# Interface edits to a minibinder against a Flavobacteriaceae ATPase

The target was an ATPase from Flavobacteriaceae.

Target sequence: MNSKKVVITGGPGTGKSSIINHLKNLGFTCYDEIARDITLEARQNGIDQLFLSEPLLFSQKLLDGRAEQFHKAHNEGQPAVFLDRGIPDIVAYMEYSGDSYPHHFVEACKTHRYDKVFILAPWRDIFVSDSERYENFEEASAIHDQLVKTYTRFGYDLIDVPFESIEKRTNFLLDTLNLK

Starting binder: MELTKEQEEVLEKLAERIEELEEILRENGGEVDEDFIADQLFLEFSAEEKKLAFEFYNEADPEEYPEEVRNAEILVNAMAEFYPLKNSFGIFN

Predicted complex (target, then binder):
Amino acid sequence: MNSKKVVITGGPGTGKSSIINHLKNLGFTCYDEIARDITLEARQNGIDQLFLSEPLLFSQKLLDGRAEQFHKAHNEGQPAVFLDRGIPDIVAYMEYSGDSYPHHFVEACKTHRYDKVFILAPWRDIFVSDSERYENFEEASAIHDQLVKTYTRFGYDLIDVPFESIEKRTNFLLDTLNLK
Amino acid sequence: MELTKEQEEVLEKLAERIEELEEILRENGGEVDEDFIADQLFLEFSAEEKKLAFEFYNEADPEEYPEEVRNAEILVNAMAEFYPLKNSFGIFN
Repeated sequence: MNSKKVVITGGPGTGKSSIINHLKNLGFTCYDEIARDITLEARQNGIDQLFLSEPLLFSQKLLDGRAEQFHKAHNEGQPAVFLDRGIPDIVAYMEYSGDSYPHHFVEACKTHRYDKVFILAPWRDIFVSDSERYENFEEASAIHDQLVKTYTRFGYDLIDVPFESIEKRTNFLLDTLNLK
Repeated sequence: MELTKEQEEVLEKLAERIEELEEILRENGGEVDEDFIADQLFLEFSAEEKKLAFEFYNEADPEEYPEEVRNAEILVNAMAEFYPLKNSFGIFN
């Protein structure tokens, strides 16, 4: 039996980690965001600044790790598996930065098809001051828009998660997926 | 390694804010959620503060400054996750 692969994505200030942790507490299988693990491993191998010094290598490690998560999720024995970000996030981030990148990143997005994609928008209330709030919110909104653009480019109908409590947001996901 | 006054101020701010966020999580019945803390630090710290924490993290000996390196690492991990927003890091200035 093949599990549905459900991506949860969003930029900073969206509360994504709280929803993922709540899903885990409810007993669902979740595959974590991996940028931290990649950075730590690179540092252990003498590369302290992988995401700045070798951004294409960093993106390739993200691709390899997210492809591995995709394949593990496909073979899970549960109705749904949640993934903290998907392969298209990599393309969105490289497009946002203006970086050129090899075509195989696009091919990976085409060959690794997720079943559902939920997106979290940034919360205005998280941002600190009127001037800082405006600048930080604009940056958060810009990456949000890029995520939407990129996932849509690859054929996904993104499902917006409403601004609600962690419990209500999680129930929204489960109701949408018919997981009670 | 000798810390500049600015580095000492950022490290103190990190330690204090992490403790505050951990307390908020505990008061709301939650486990300590390092990813939540990392996101809040990323959003709250200025570009200059991020730059100072990042430079400290890359230069410091963890055996000399173990708590400070751990605290800086939390913020640096958020910078890695949100690397497209690198202009907010102050690294190019």

All structures and binding outcomes here were computed, and none came from an assay.

## Step 1: N to Q at position 58, E to I at position 73

Judged against the starting design, the first baseline, this variant's predicted hold on the target was far looser. Binder N58 had only grazed target R43, D48 and Q49, and binder E73 had grazed target L40. The variant could not be placed reliably, so contacts did not explain the drop, and neither edit could be blamed alone.

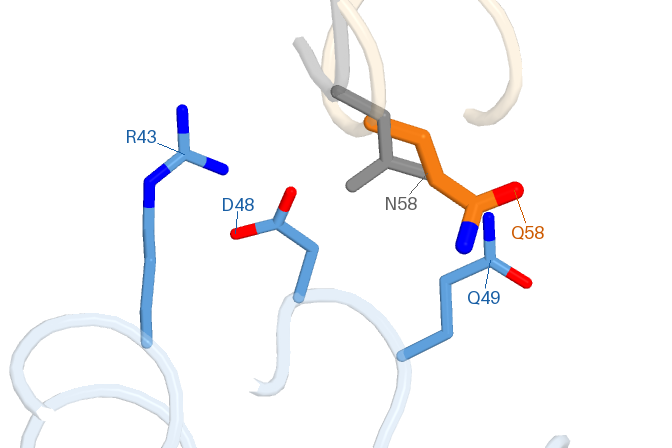
N to Q at position 58, overlaid on the baseline pose, with the old side chain gray, the new one orange and target R43, D48 and Q49 blue. Dashes in these pictures mark polar contacts in a single prediction; a bond that most other predictions lack is treated as absent in the text.

## Step 2: Y to A at position 83

Predicted binding after this helix 4 edit was about the same, and the baseline stood. Alanine still met target F51 and F58 but lacked the tyrosine's contact with Y93 and hydrogen bond to S59. The pose shifted, bringing binder F36 against target G13 and I126, which may have compensated.

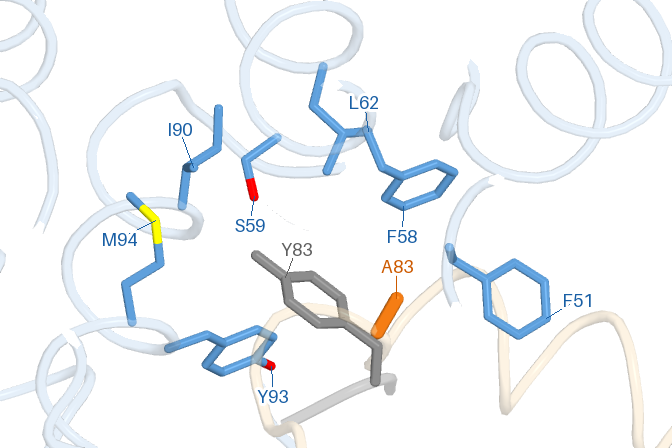
Y to A at position 83, with target F51, F58, S59 and Y93.

## Step 3: E to R at position 31, F to I at position 36

The binder bearing these edits was predicted to stick about as well as the baseline. Neither old side chain had made firm contact. Loop residue R31 now reached target I166, and I36 in helix 2 met target G15, but the pair brought no net benefit and was dropped.

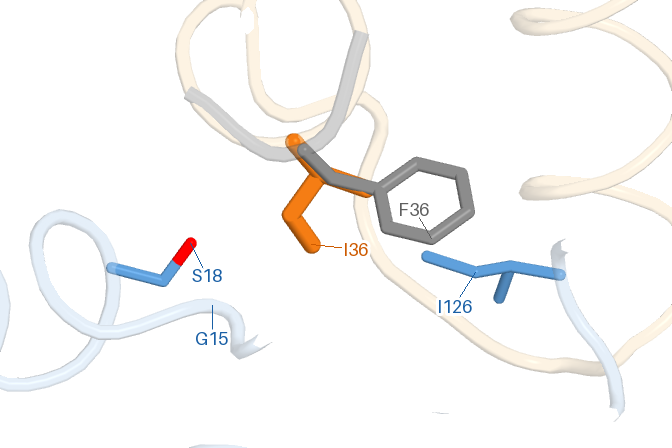
F to I at position 36, the old binder overlaid on the new pose, with target G15, S18 and I126.

## Step 4: N to D at position 77

This variant's modelled hold was neither firmer nor looser, so the baseline remained. In helix 4, aspartate lay against target R36 as asparagine had, and added a salt bridge. The cost of stripping water from the charges may have cancelled their attraction.

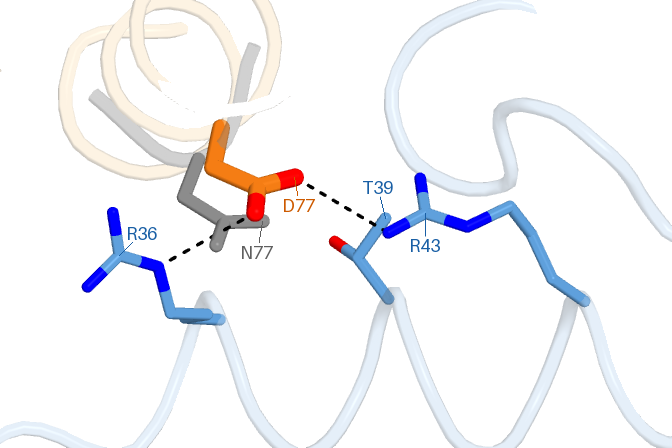
N to D at position 77, with target R36, T39 and R43.

## Step 5: F to P at position 42

Computed binding after this edit was essentially unchanged, and it was not kept. Proline, which tends to disturb helices, lost the phenylalanine's contact from helix 2 to target P12. The binder resettled with L21 against target F127 and D33 against target I166, perhaps offsetting the loss.

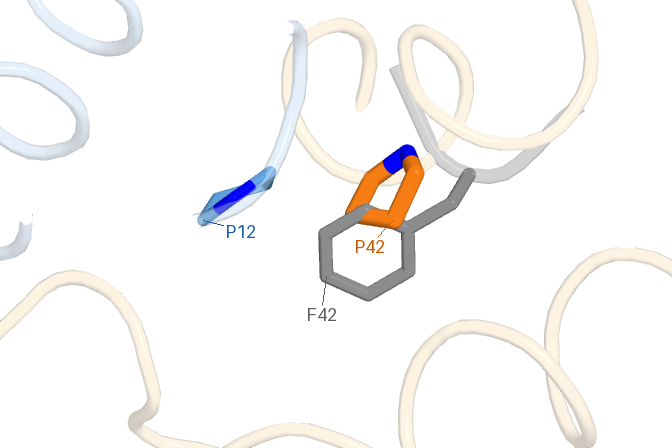
F to P at position 42, with target P12.

## Step 6: D to S at position 33, D to Q at position 35

With both edits, the binder was expected to stick about as well as the baseline, which stayed. Serine gave up the loop's hydrogen bond to target N21, while glutamine preserved the helix 2 contact with target S17. Neither negative charge appeared essential here.

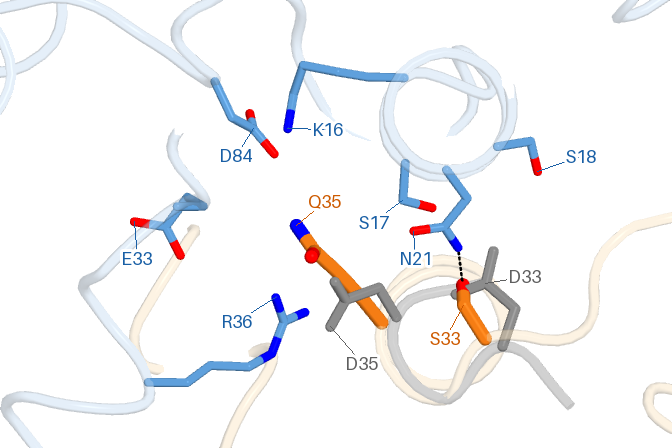
D to S at position 33 and D to Q at position 35, with target K16, S17, S18 and N21.

## Step 7: D to W at position 39, Q to V at position 40

Against the baseline, this variant's predicted hold was firmer. D39 in helix 2 had lacked a steady partner, whereas tryptophan lay against target P12, F127, E139, A140 and I143 and hydrogen-bonded to the N136 backbone. Position 40 stayed peripheral. The pose shifted, and binder R17 formed a salt bridge with target D130. Burial of the broad indole ring was a plausible cause, although this step did not separate the edits. Both were carried forward.

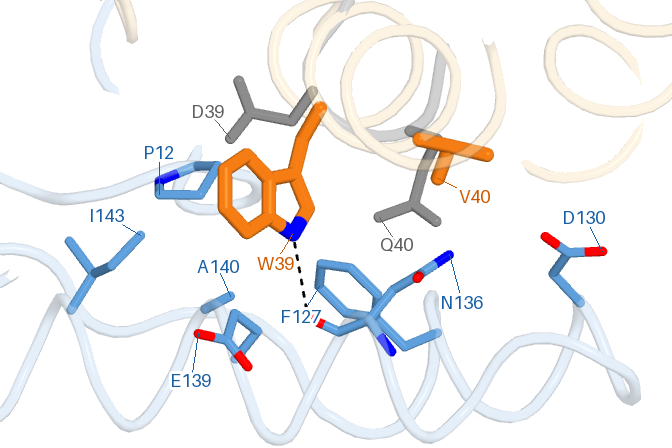
D to W at position 39 and Q to V at position 40, the old binder overlaid on the new pose, with target P12, F127, N136 and I143.

## Step 8: N to G at position 87

Modelled binding after this helix 4 edit was about the same, and asparagine was retained. Glycine lost the hydrogen bond to target D99, suggesting that this bond contributed little.

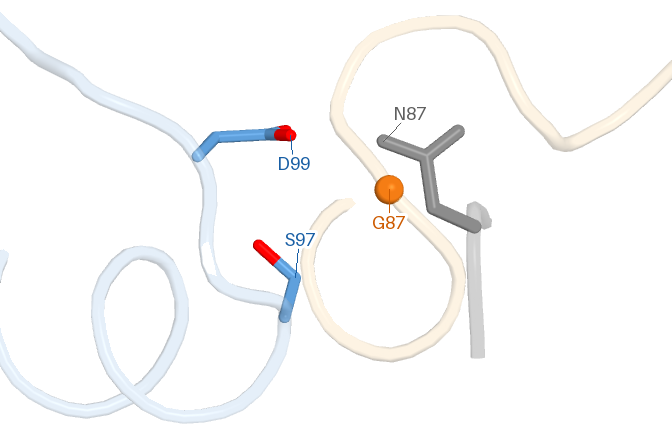
N to G at position 87, with target S97 and D99.

## Step 9: D to T at position 33, S to F at position 88

The binder carrying this pair was predicted to stick no better or worse, leaving the baseline in place. Threonine lost the aspartate's hydrogen bonds to target S17 and S18, but binder D35 gained others to the backbone of target T14 and G15, possibly an even trade. Position 88 only brushed the target with either side chain.

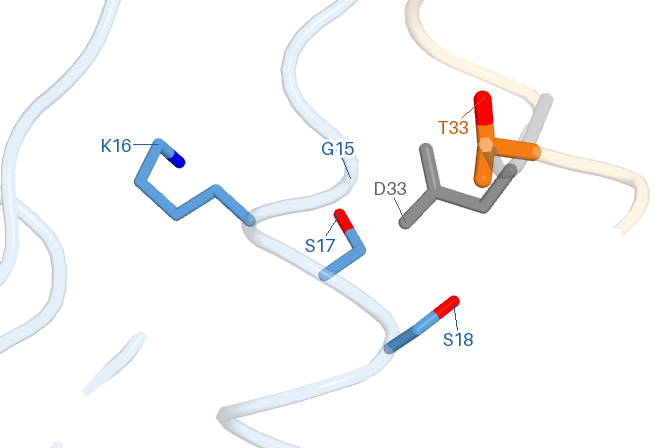
D to T at position 33, with target G15, K16, S17 and S18.

## Step 10: N to K at position 58

Relative to the baseline, the lysine variant's computed hold was looser, and it was discarded. N58 in helix 3 had hydrogen-bonded to target R43. No reliable pose emerged for the variant, so repulsion between lysine and that arginine was only a conjecture. Excess length would also fit the glutamine variant of step 1.

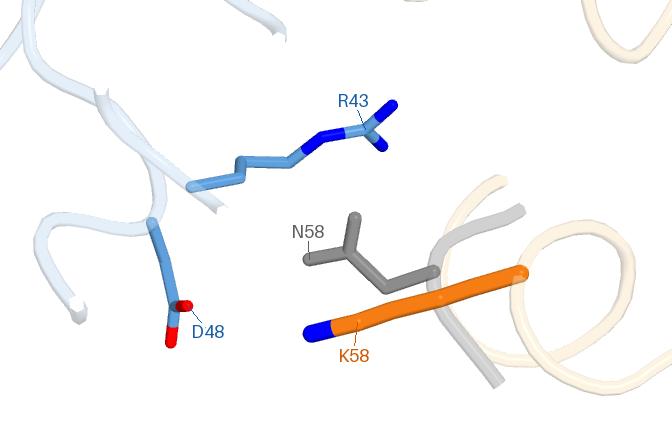
N to K at position 58, overlaid on the baseline pose, with target R43 and D48.

## Step 11: F to V at position 54

Predicted binding after this helix 3 edit was stronger, and valine joined the baseline. Phenylalanine had rested on target D48, Q49 and F51, while valine met L52. Binder N58 exchanged its hydrogen bond to target R43 for one to Q49 and settled against D48. The smaller hydrophobic side chain may have let the helix fit this target loop better.

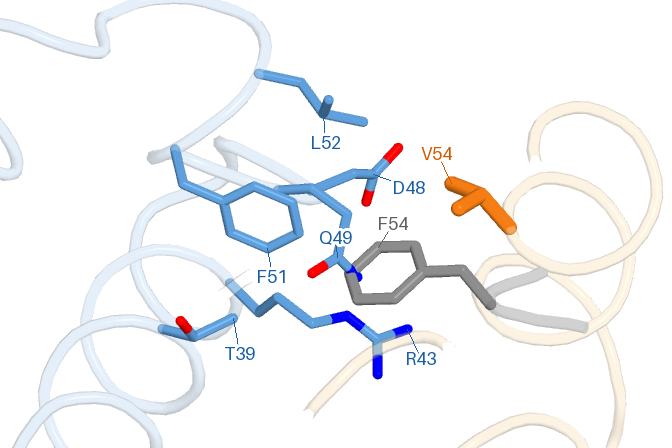
F to V at position 54, with target D48, Q49, F51 and L52.

## Step 12: K to L at position 86

The binder bearing leucine was expected to stick better than the baseline, and replaced it. Lysine had made no lasting contact from helix 4, but leucine lay against target F51. A nonpolar side chain probably suited that aromatic ring better than a flexible, charged one.

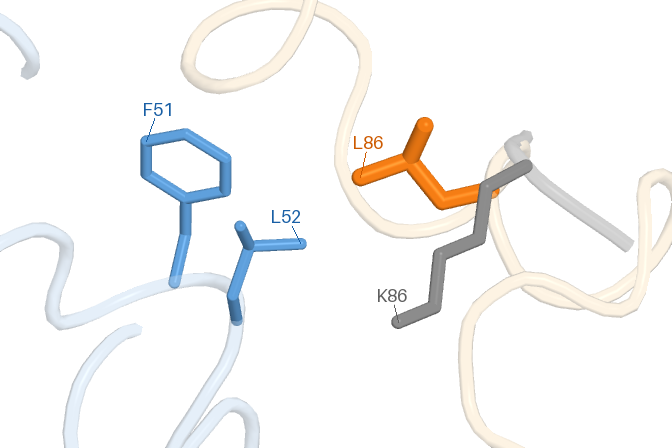
K to L at position 86, with target F51 and L52.

## Step 13: W to D at position 39

This reversion's modelled hold was looser than the baseline's, so tryptophan stayed. Aspartate touched target P12 and hydrogen-bonded to the G13 backbone, but did not reach F127, E139, A140 or I143. The ring's wider coverage apparently mattered in this background.

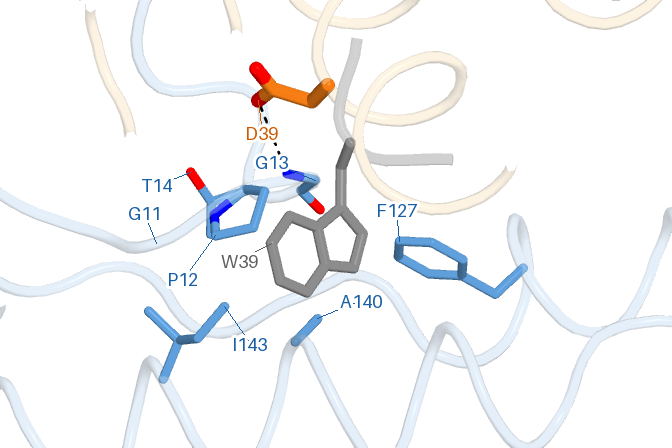
W to D at position 39, with target P12, G13, F127, A140 and I143.

## Step 14: W to D at position 39, Y to A at position 83

Computed binding after these edits was stronger, and both entered the baseline. D39 made the same contacts as in step 13. A83 kept target F51 and F58 but lost P55, S59 and L62, while binder F36, V40 and L43 gained target G13, F127 and P12, respectively.

Only the alanine distinguished this variant from step 13, so it helped here despite being neutral in step 2. Two smaller side chains may have let helices 2 and 4 seat together, though the contacts did not establish why.

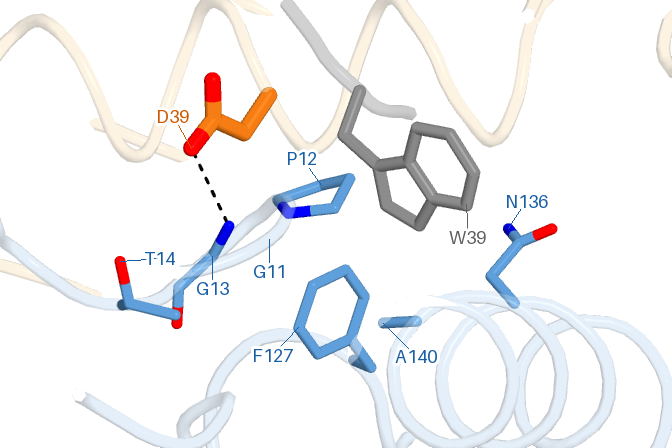
W to D at position 39, with target P12, G13, F127 and N136.

## Step 15: M to W at position 79

The binder bearing this edit was predicted to stick far worse than the baseline, and was set aside. Both side chains touched target F51 from helix 4, but binder V54 lost target L52, binder P84 lost target L62, and binder E73 lost its salt bridge to target R36. The rigid, bulky ring probably wedged neighbouring surfaces apart.

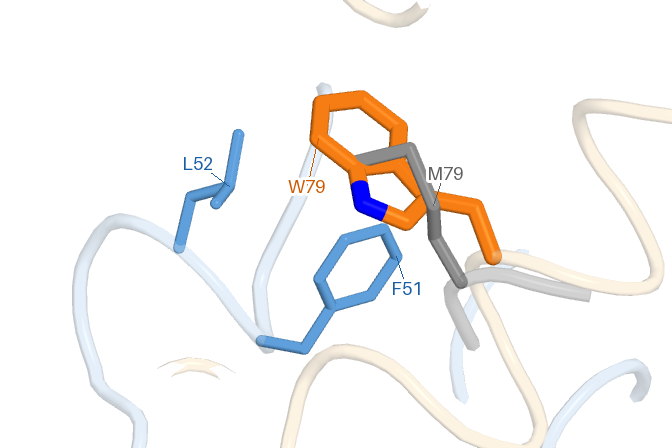
M to W at position 79, with target F51 and L52.

## The final design and what the target favors

The step 14 variant was best overall, with far better predicted binding than the start and a confidently modelled interface. It differed from the start by V40, V54, A83 and L86.

Final binder: MELTKEQEEVLEKLAERIEELEEILRENGGEVDEDFIADVLFLEFSAEEKKLAVEFYNEADPEEYPEEVRNAEILVNAMAEFAPLLNSFGIFN

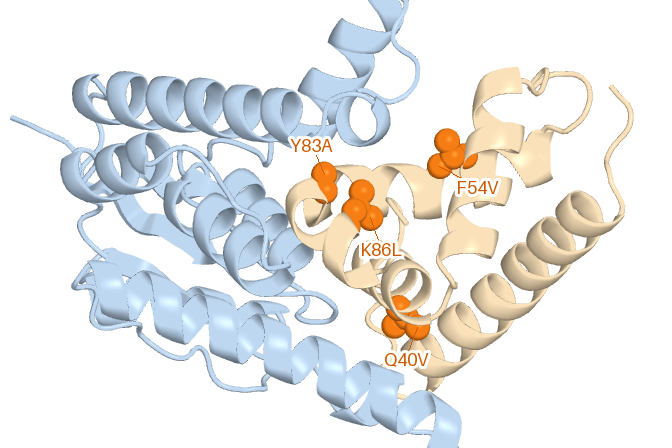
The final complex, with the target pale blue, the binder pale orange and side chains that differ from the start as orange spheres.

Helix 4 carried much of the modelled interface. Binder M79, A80, A83 and L86 surrounded target F51, binder F82, P84 and L85 met target Y93, and binder E81, never edited, formed salt bridges with target K16 and R85. From helix 2, F36, D39, V40 and L43 covered target P12, G13, I126 and F127.

The predictions favored modestly sized nonpolar side chains around target F51 and L52: valine at 54, leucine at 86 and methionine over tryptophan at 79. They preferred short, neutral asparagine to lysine at 58. Positions 39 and 83 were best chosen together, since tryptophan at 39 helped alongside Y83, yet aspartate paired with A83 ranked higher still. They gave little reason to pursue isolated polar contacts at 33, 77 or 87.